User: The target is a phosphoesterase from a Cryomorphaceae bacterium: MLLDKRPLILTLKLNPEAELFFNKLREEYFPPERNYLKAHLTLFHALPGEQLSEIQSGLKEIAGKTIPFQLKPESWKAIGKGVAFILDCPELISLHQQLQSRWTSHLTRQDAQKLWPQITIQNKVSLEEARITMDKIKDLRPPPIQGIGFNLFYYDNGPWEFIESYFFP

The starting nanobody, numbered sequentially along its chain, is: QVQLVESGGGLVQAGGSLRLSCAASGSISDINFIGWYRQAPGKQRELVAAIISPDIIIYADSVKGRFTLSRDNAKNTVYLQMNSLKPEDTAVYYCNVDPTLSYWGQGTQVTVSS

Computed backbone of the complex, before any changes:
């Protein structure tokens, strides 16, 4: 059987309330001609596609041992040409570190770094447009945010290709 | 702690309409999140629609365009107007201010006959 070598993207699966909230903001503020993706919290950007079975086995094992957890809202932040929401979640940092340890030989330099949990709602705009967005949304508070699983995708230049979700019990 | 009471459920034919009410025991003007949820027998509770202050309204894809959420701060009530009802909408409907908490009210039964 031929192996698909496209990089794998791993995201934290959020509760529907948070997912729909951030997607609505992304639809409003992300340039529509470049908005190929739903809102996401990326955990790993480029896991090796040829190791898919090993990655899936690890995800199934670790997800099965994880109870849904809350992510503490921290702040909106300008990220150069856009805006992201910053989250504070020691549980997610620890979970991410467990996955890094399991996949040490498979990590790119980017994926070996410490996780900075964030959800982007706008990118690829001017610095001034990002400032205007910040002014409009500074007082918005998201709904309760909960990590409820993992979502795994193949990387593609446009929309990512979904593979599987792994739910926390 | 604000208590929420759901009402307005009933039996309705497919294509019909119902309006559900979520009445709060206190002021809702300072509450950031109020959501409607539903649970069909043997299924997990799922989000239907929610309002996040001041005026962001979100809908599950399965109900978008058919259901309308609104708020009346003077009556401390949130309304879910359900139009074009389908048998798949049959469930007990709940409202809540924080779905991560274990507290849920009695709910209100909606039954849509084919």
């Amino acid at each position: 059987m031929l192996l698909d070598k496209r990089p794998l993207i791993l995201t934290l699966k959020l509760n529907p309330e948070a997912e729909l909230f951030f997607n609505k903001l992304r639809e409003e503020y992300f340039p529509p001609e470049r908005n190929y993706l739903k809102a996401h919290l990326t955990l790993f950007h480029a896991l090796p596609g040829e190791q898919l079975s090993e990655i899936q086995s690890g995800l199934k094992e670790i997800a099965g041992k994880t109870i849904p957890f809350q992510l503490k809202p921290e702040s909106w932040k300008a990220i150069g040409k856009g805006v992201a929401f910053i989250l504070d979640c020691p549980e997610l940092i620890s979970l991410h570190q467990q996955l890094q340890s399991r996949w040490t030989s498979h990590l790119t330099r980017q994926d070996a770094q410490k996780l900075w949990p964030q959800i982007t709602i706008q990118n690829k705009v001017s610095l001034e447009e990002a400032r205007i967005t910040m002014d409009k949304i500074k007082d918005l508070r998201p709904p309760p945010i909960q990590g409820i699983g993992f979502n795994l995708f193949y990387y593609d230049n446009g929309p990512w290709e979904f593979i599987e979700s792994y739910f926390f019990p | 702690q604000v208590q929420l009471v759901e009402s307005g459920g009933g039996l309705v034919q497919a294509g019909g309409s119902l309006r559900l009410s979520c009445a709060a025991s206190g002021s809702i003007s300072d509450i950031n999140f109020i959501g409607w949820y539903r649970q069909a027998p043997g299924k997990q509770r799922e989000l239907v629609a929610a309002i996040i202050s001041p005026d962001i309204i979100i809908y599950a894809d399965s109900v978008k365009g058919r259901f309308t959420l609104s708020r009346d701060n003077a009556k401390n009530t949130v309304y879910l107007q359900m139009n074009s009802l389908k048998p798949e909408d049959t469930a007990v409907y709940y409202c809540n201010v924080d779905p991560t908490l274990s507290y849920w009210g009695q709910g209100t039964q909606v039954t849509v006959s084919s």

Expert: All structures and outcomes here are computed predictions, with no laboratory measurement behind them.

User: Would tyrosine in place of Ile52 and alanine in place of Ile58, both in the binder's CDR2, make predicted binding worse or better?

Expert: Better. Ile52 rests against the target's Phe21 and Pro143. Tyrosine keeps those contacts and hydrogen-bonds to the helix backbone at Glu17 and Phe21. Ala58 gives up target Glu17 but still meets Leu20 and Lys24. A ring with a hydroxyl plausibly suits this mix of hydrocarbon and backbone, though either edit could contribute. This mutant becomes the current lead.

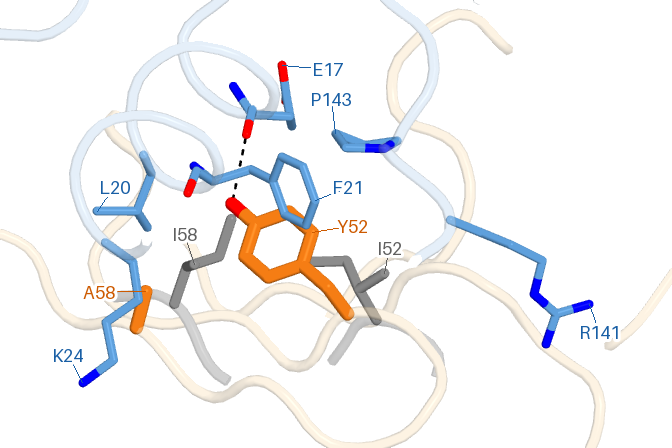
Tyrosine in place of Ile52 and alanine in place of Ile58 near target Glu17, Leu20 and Phe21, with old side chains gray, new ones orange and target residues blue. Each close-up shows one of several predicted models, with close polar atoms joined by dashes; the text follows the consensus of the predictions, so the two can differ.

User: If the current lead acquires alanine in place of Pro54 and leucine in place of Ile56, which way would predicted binding move?

Expert: Upward, most likely. Ala54 largely lets go of target Leu140, while position 56 extends from Leu140 alone to Phe21, Lys24 and Leu25. Leucine branches farther from the backbone than isoleucine, which may suit this greasy patch. The binder's Ser53 also gains a hydrogen bond to target Arg141's backbone. Both edits carry forward.

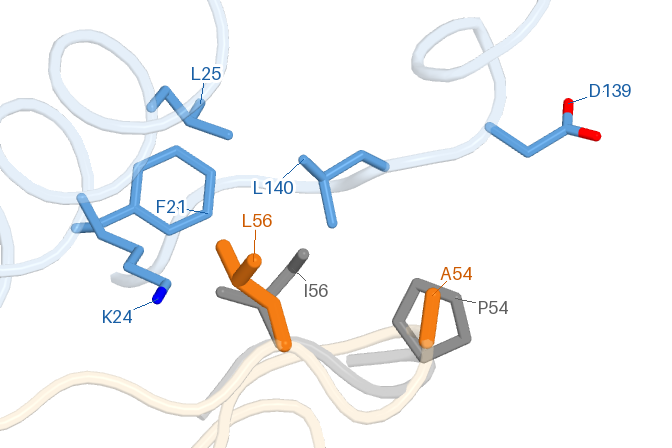
Leucine in place of Ile56 and alanine in place of Pro54, near target Phe21, Lys24, Leu25 and Leu140.

User: What is your estimate for lysine in place of Ala50 and valine in place of Pro99: do they strengthen, weaken or preserve binding?

Expert: They weaken it greatly, by this estimate. In the current lead, Ala50 in CDR2 grazes target Leu20, and Pro99 in CDR3 lies against target Glu17. The mutant has no reliable modelled placement, so crowding by lysine and the loss of proline's rigidity are only guesses. Neither edit stays.

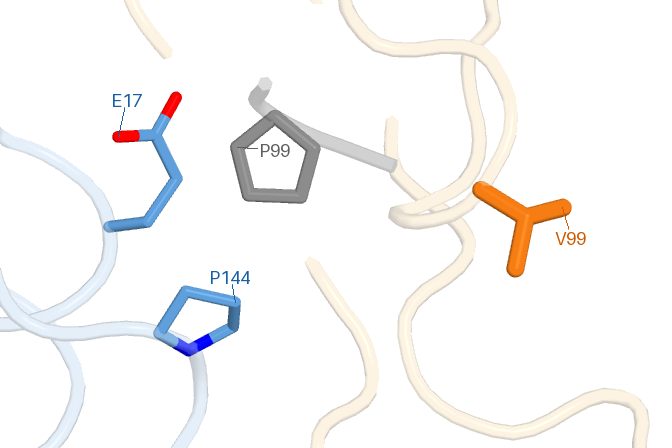
Valine in place of Pro99, overlaid on the earlier design's pose, near target Glu17 and Pro144.

User: Would proline in place of Ile57 and isoleucine in place of Pro99 be worse or better?

Expert: Far worse for predicted binding, so both are dropped. No trustworthy binding arrangement emerges. Ile57 only brushes target Lys24, but proline there could distort CDR2, while replacing Pro99 could unsettle CDR3 beside target Glu17.

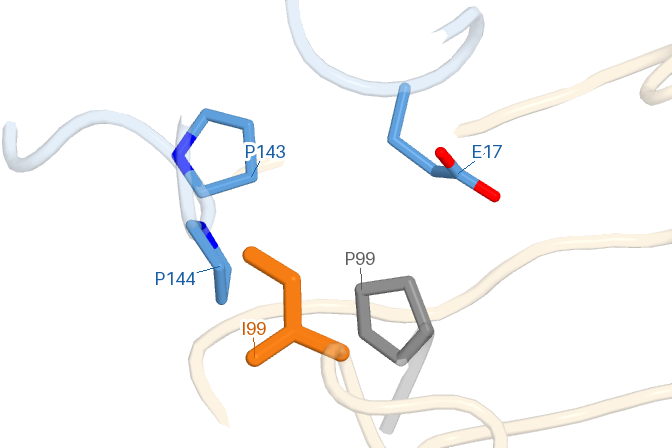
Isoleucine in place of Pro99, overlaid on the earlier design's pose, near target Glu17, Pro143 and Pro144.

User: Which direction would binding take with valine in place of Asn32, in CDR1, and aspartate in place of Ser53?

Expert: Upward, the prediction says. Val32 trades asparagine's hydrogen bond to the backbone of target Pro142 for packing against Arg141. Asp53 keeps serine's hydrogen bond to Arg141's backbone, adds a salt bridge with its side chain and touches Leu140. The binder's Asp30 also pairs with Arg141, although its Asp61 loses a salt bridge with target Lys38. Surrounding the arginine with negative charge probably helps. Both edits join the current lead.

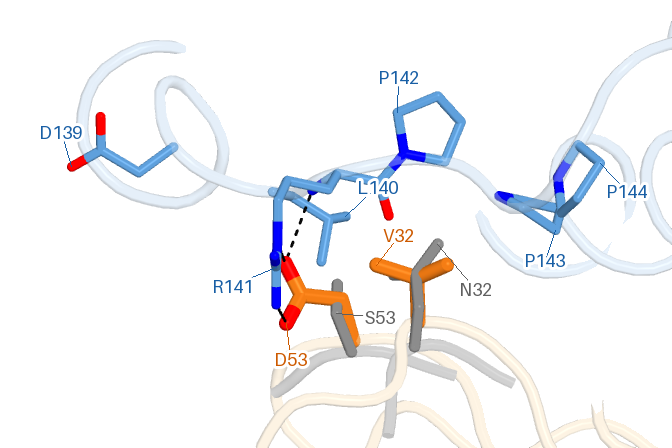
Aspartate in place of Ser53 and valine in place of Asn32, near target Leu140, Arg141 and Pro142.

User: Do threonine in place of Ile57 and histidine in place of Thr100 strengthen, weaken or preserve binding?

Expert: They roughly preserve it, by this estimate. Thr57, like isoleucine, hardly reaches target Lys24. His100 in CDR3 keeps threonine's contact with target Gln146 and adds a hydrogen bond, which may gain little if it merely replaces one to water. The current lead stands.

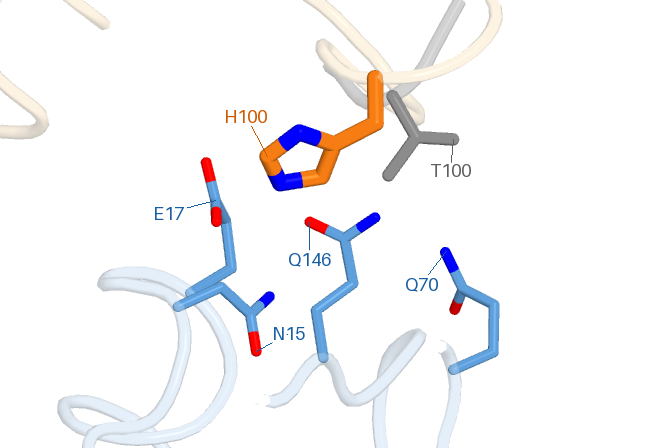
Histidine in place of Thr100, near target Gln70 and Gln146.

User: Would threonine in place of Ala50 and alanine in place of Pro99 make binding worse or better?

Expert: Much worse, as predicted, and neither is kept. Thr50 still just skims target Leu20, and Ala99 retains Glu17 while adding Pro144. The binder's Thr100 loses target Gln146, but these modest shifts don't explain the drop. Every mutant lacking Pro99 fares badly, suggesting that its ring shapes CDR3, though each has another edit too.

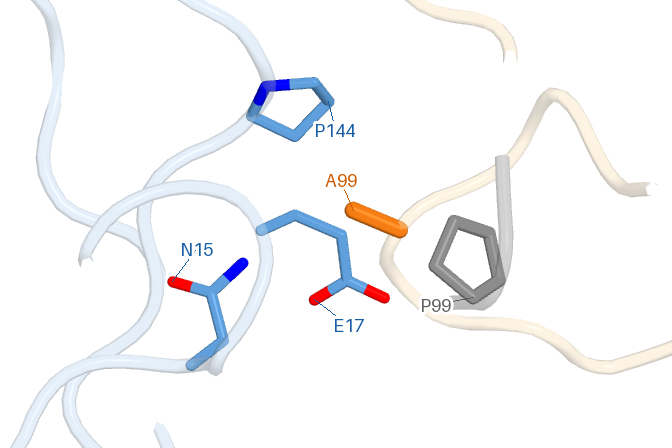
Alanine in place of Pro99, near target Glu17 and Pro144.

User: With methionine in place of Ala54 and tyrosine in place of Asp98, where would binding move?

Expert: Probably nowhere; the prediction stays flat. The longer Met54 settles against target Leu140, which alanine scarcely reaches. In CDR3, Asp98 only grazes target Pro144, and tyrosine finds no lasting partner. Both positions seem peripheral, and the current lead is unchanged.

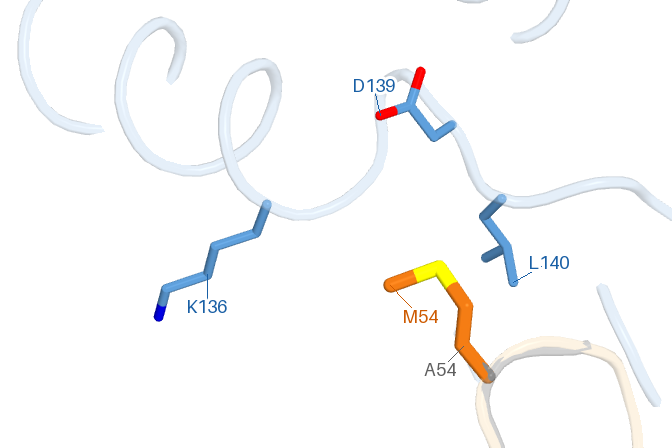
Methionine in place of Ala54, near target Asp139 and Leu140.

User: What is your estimate for serine in place of Asp53 and methionine in place of Ala58?

Expert: They weaken binding sharply, by this estimate. Ser53 keeps the hydrogen bond to target Arg141's backbone but loses the salt bridge and Leu140. Met58 meets target Leu20 and Lys24, as alanine does, yet the binder's Leu47 leaves Glu17 and Leu20, and its Tyr52 loses the hydrogen bond to Phe21. Methionine's bulk may push the helix away, compounding the lost charge. Both are discarded.

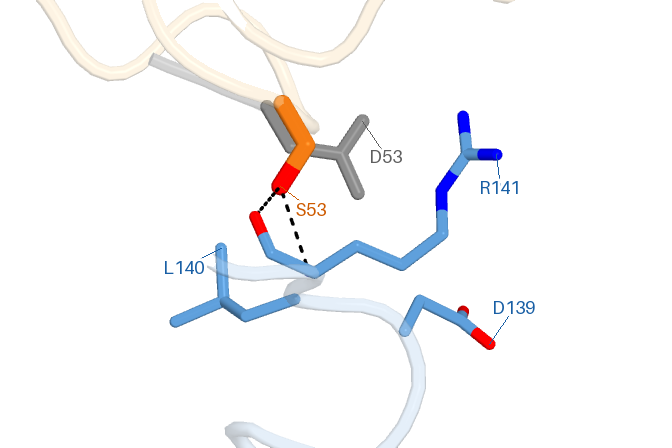
Serine in place of Asp53, near target Leu140 and Arg141.

User: Would tryptophan in place of Tyr52 and serine in place of Thr100 be worse or better?

Expert: Predicted binding is far worse, so neither stays. Trp52 covers target Leu20, Phe21 and Pro143 but lacks tyrosine's hydrogen bonds to the helix backbone. Ser100 loses target Gln146, and the binder's Asp30 and Asp53 both loosen their hold on Arg141. A large aromatic ring alone seems insufficient, although serine may share responsibility.

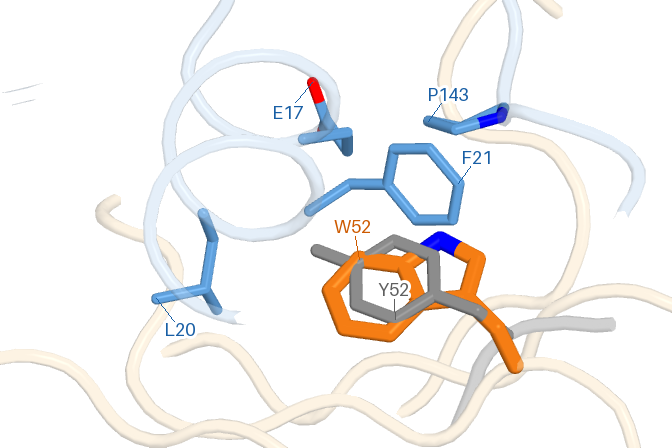
Tryptophan in place of Tyr52, near target Glu17, Leu20, Phe21 and Pro143.

User: Which way would binding go with tryptophan in place of Val32 and valine in place of Tyr52?

Expert: Steeply downward, most likely. Trp32 spreads over target Arg141, Pro142 and Pro143 and hydrogen-bonds to Arg141's backbone, but the binder's Asp30 loses its salt bridge there. The short, nonpolar Val52 keeps only target Phe21. Broader loop contact apparently cannot offset these losses, and the current lead remains.

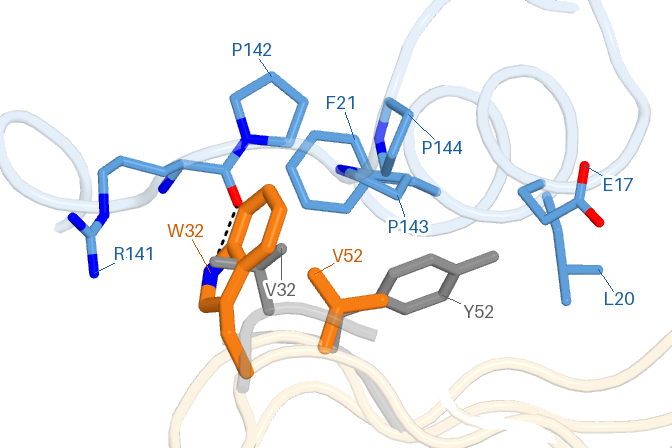
Tryptophan in place of Val32 and valine in place of Tyr52, near target Phe21, Arg141 and Pro143.

User: Do proline in place of Ala58 and isoleucine in place of Thr100 strengthen, weaken or preserve binding?

Expert: They weaken it severely, by this estimate, and are set aside. Ala58 sits against target Leu20 and Lys24, and Thr100 against Gln146, but the mutant's placement is too uncertain to assign new contacts. Proline lacks a backbone NH and might disrupt the strand carrying position 58.

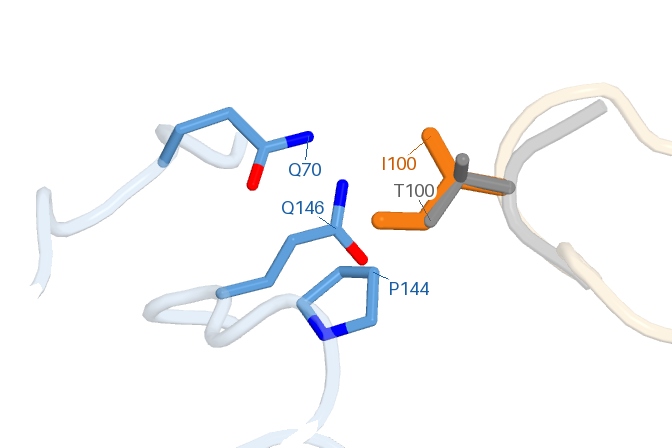
Isoleucine in place of Thr100, near target Gln70, Pro144 and Gln146.

User: Would glutamine in place of Phe33, in CDR1, and arginine in place of Asp53 make binding worse or better?

Expert: Far worse in the prediction, with no dependable complex to inspect. Glutamine removes a ring that lies against target Glu17 and Pro143. Arginine puts positive charge where aspartate pairs with target Arg141, so repulsion is plausible. Neither edit carries forward.

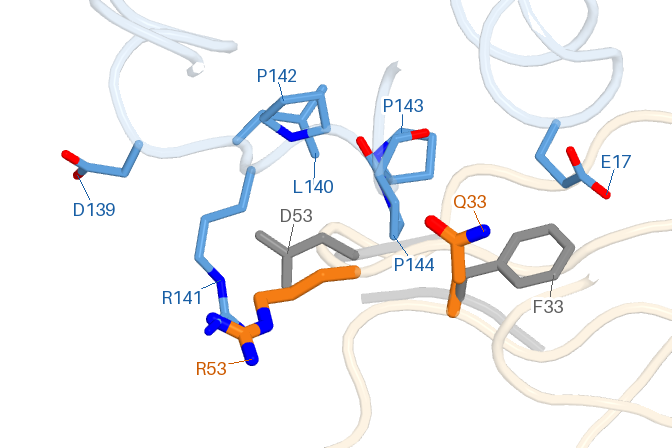
Arginine in place of Asp53 and glutamine in place of Phe33, overlaid on the earlier design's pose, near target Glu17, Arg141 and Pro143.

User: If the current lead acquires leucine in place of Ala54 and valine in place of Ile57, where does binding go?

Expert: Probably nowhere; predicted binding is about level. Leu54 makes fuller contact with target Leu140, as methionine does, again without evident benefit. Val57 stays at the fringe of target Lys24. Both positions appear tolerant of such swaps, and the current lead stands.

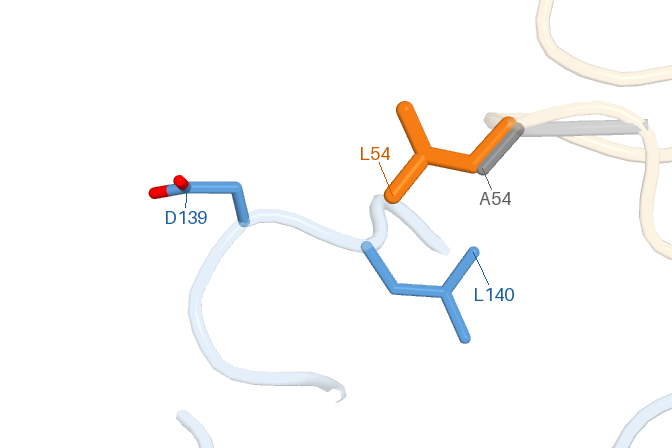
Leucine in place of Ala54, near target Asp139 and Leu140.

User: What is your estimate for serine in place of Val32 and isoleucine in place of Tyr52?

Expert: They weaken binding greatly, by this estimate. The small, polar Ser32 loses valine's contact with target Arg141. Isoleucine, the starting residue at 52, touches only target Phe21, giving up Pro143 and the backbone hydrogen bonds. The grip seems to slacken on both helix and loop, and neither edit stays.

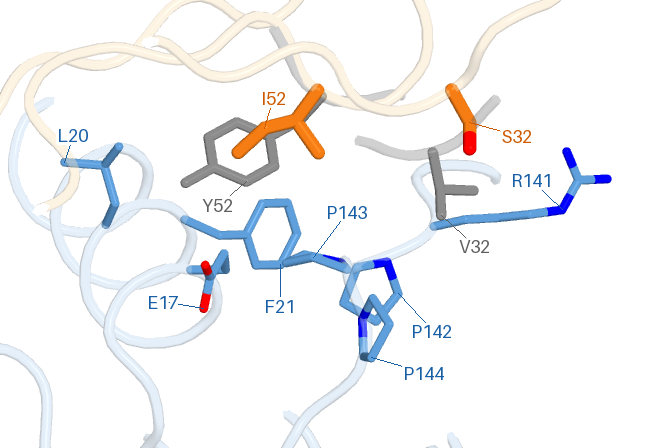
Isoleucine in place of Tyr52 and serine in place of Val32, near target Phe21, Arg141 and Pro143.

User: Would arginine in place of Tyr52 and threonine in place of Leu56 be worse or better?

Expert: Much worse for predicted binding, and the mutant finds no convincing position on the target. Arginine brings charge to the nonpolar surface of target Phe21 and Pro143. Threonine is probably too short and polar to cover Phe21, Lys24 and Leu25 as leucine does. Both are dropped.

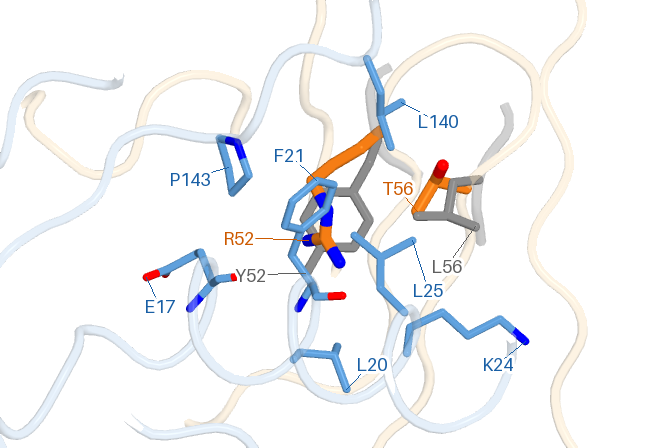
Arginine in place of Tyr52 and threonine in place of Leu56, overlaid on the earlier design's pose, near target Phe21, Lys24 and Leu25.

User: Which direction would binding move with alanine in place of Asp30, in CDR1, and glycine in place of Tyr52?

Expert: Far downward, most likely. Ala30 cannot form aspartate's salt bridge and hardly reaches target Arg141. Gly52 has no side chain, so tyrosine's packing and hydrogen bonds vanish. Either loss could matter, and the current lead keeps both residues.

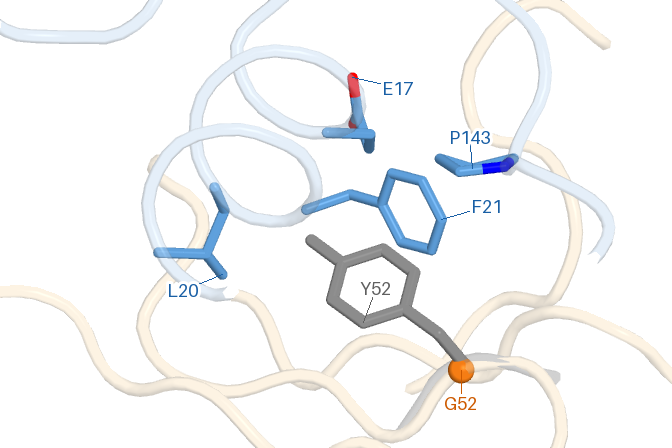
Glycine in place of Tyr52, near target Glu17, Phe21 and Pro143.

User: Do tyrosine in place of Phe33 and lysine in place of Tyr52 strengthen, weaken or preserve binding?

Expert: They weaken it drastically, by this estimate, leaving no credible modelled complex. Tyr33 adds just a hydroxyl to the ring that meets target Glu17 and Pro143. Lys52 swaps the ring beside target Phe21 for a flexible, charged chain, the likelier cause given the other replacements there. Neither is kept.

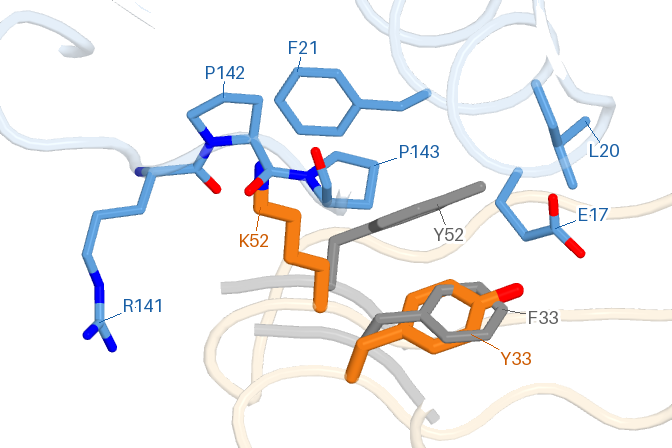
Lysine in place of Tyr52 and tyrosine in place of Phe33, overlaid on the earlier design's pose, near target Glu17, Phe21 and Pro143.

User: Which design is best overall?

Expert: The one carrying Val32, Tyr52, Asp53, Ala54, Leu56 and Ala58. It is predicted to bind far better than the start, with a confidently modelled interface. Its sequence is: QVQLVESGGGLVQAGGSLRLSCAASGSISDIVFIGWYRQAPGKQRELVAAIYDADLIAYADSVKGRFTLSRDNAKNTVYLQMNSLKPEDTAVYYCNVDPTLSYWGQGTQVTVSS

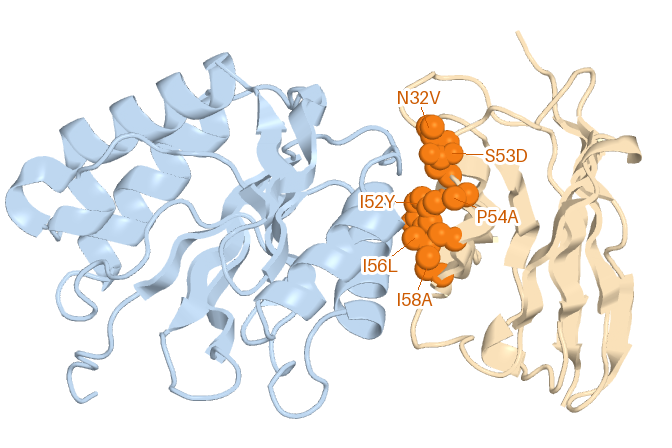
The whole final complex, with the target pale blue, the binder pale orange and side chains that differ from the start as orange spheres.

User: What does this target want from a binder?

Expert: The predictions favor gripping the target's helix around Phe21 together with its loop around Arg141, though paired edits leave individual contributions uncertain. At the helix, they favor tyrosine at binder position 52 for packing and backbone hydrogen bonds, leucine at 56 for the greasy patch, and a small residue at 58. At the loop, they favor aspartates at 30 and 53 to pair with Arg141, with a compact, nonpolar valine at 32.

The binder's Phe33, Tyr37, Leu47 and Pro99 surround target Glu17, and its Lys64 pairs with Glu27, although the framework residues among these go untested. Positions 54, 57 and 98 seem more forgiving, and 100 accepts histidine. The predictions argue against replacing Tyr52 or Pro99, enlarging Ala50 or Ala58, putting proline at 57 or 58, and facing Arg141 with positive charge.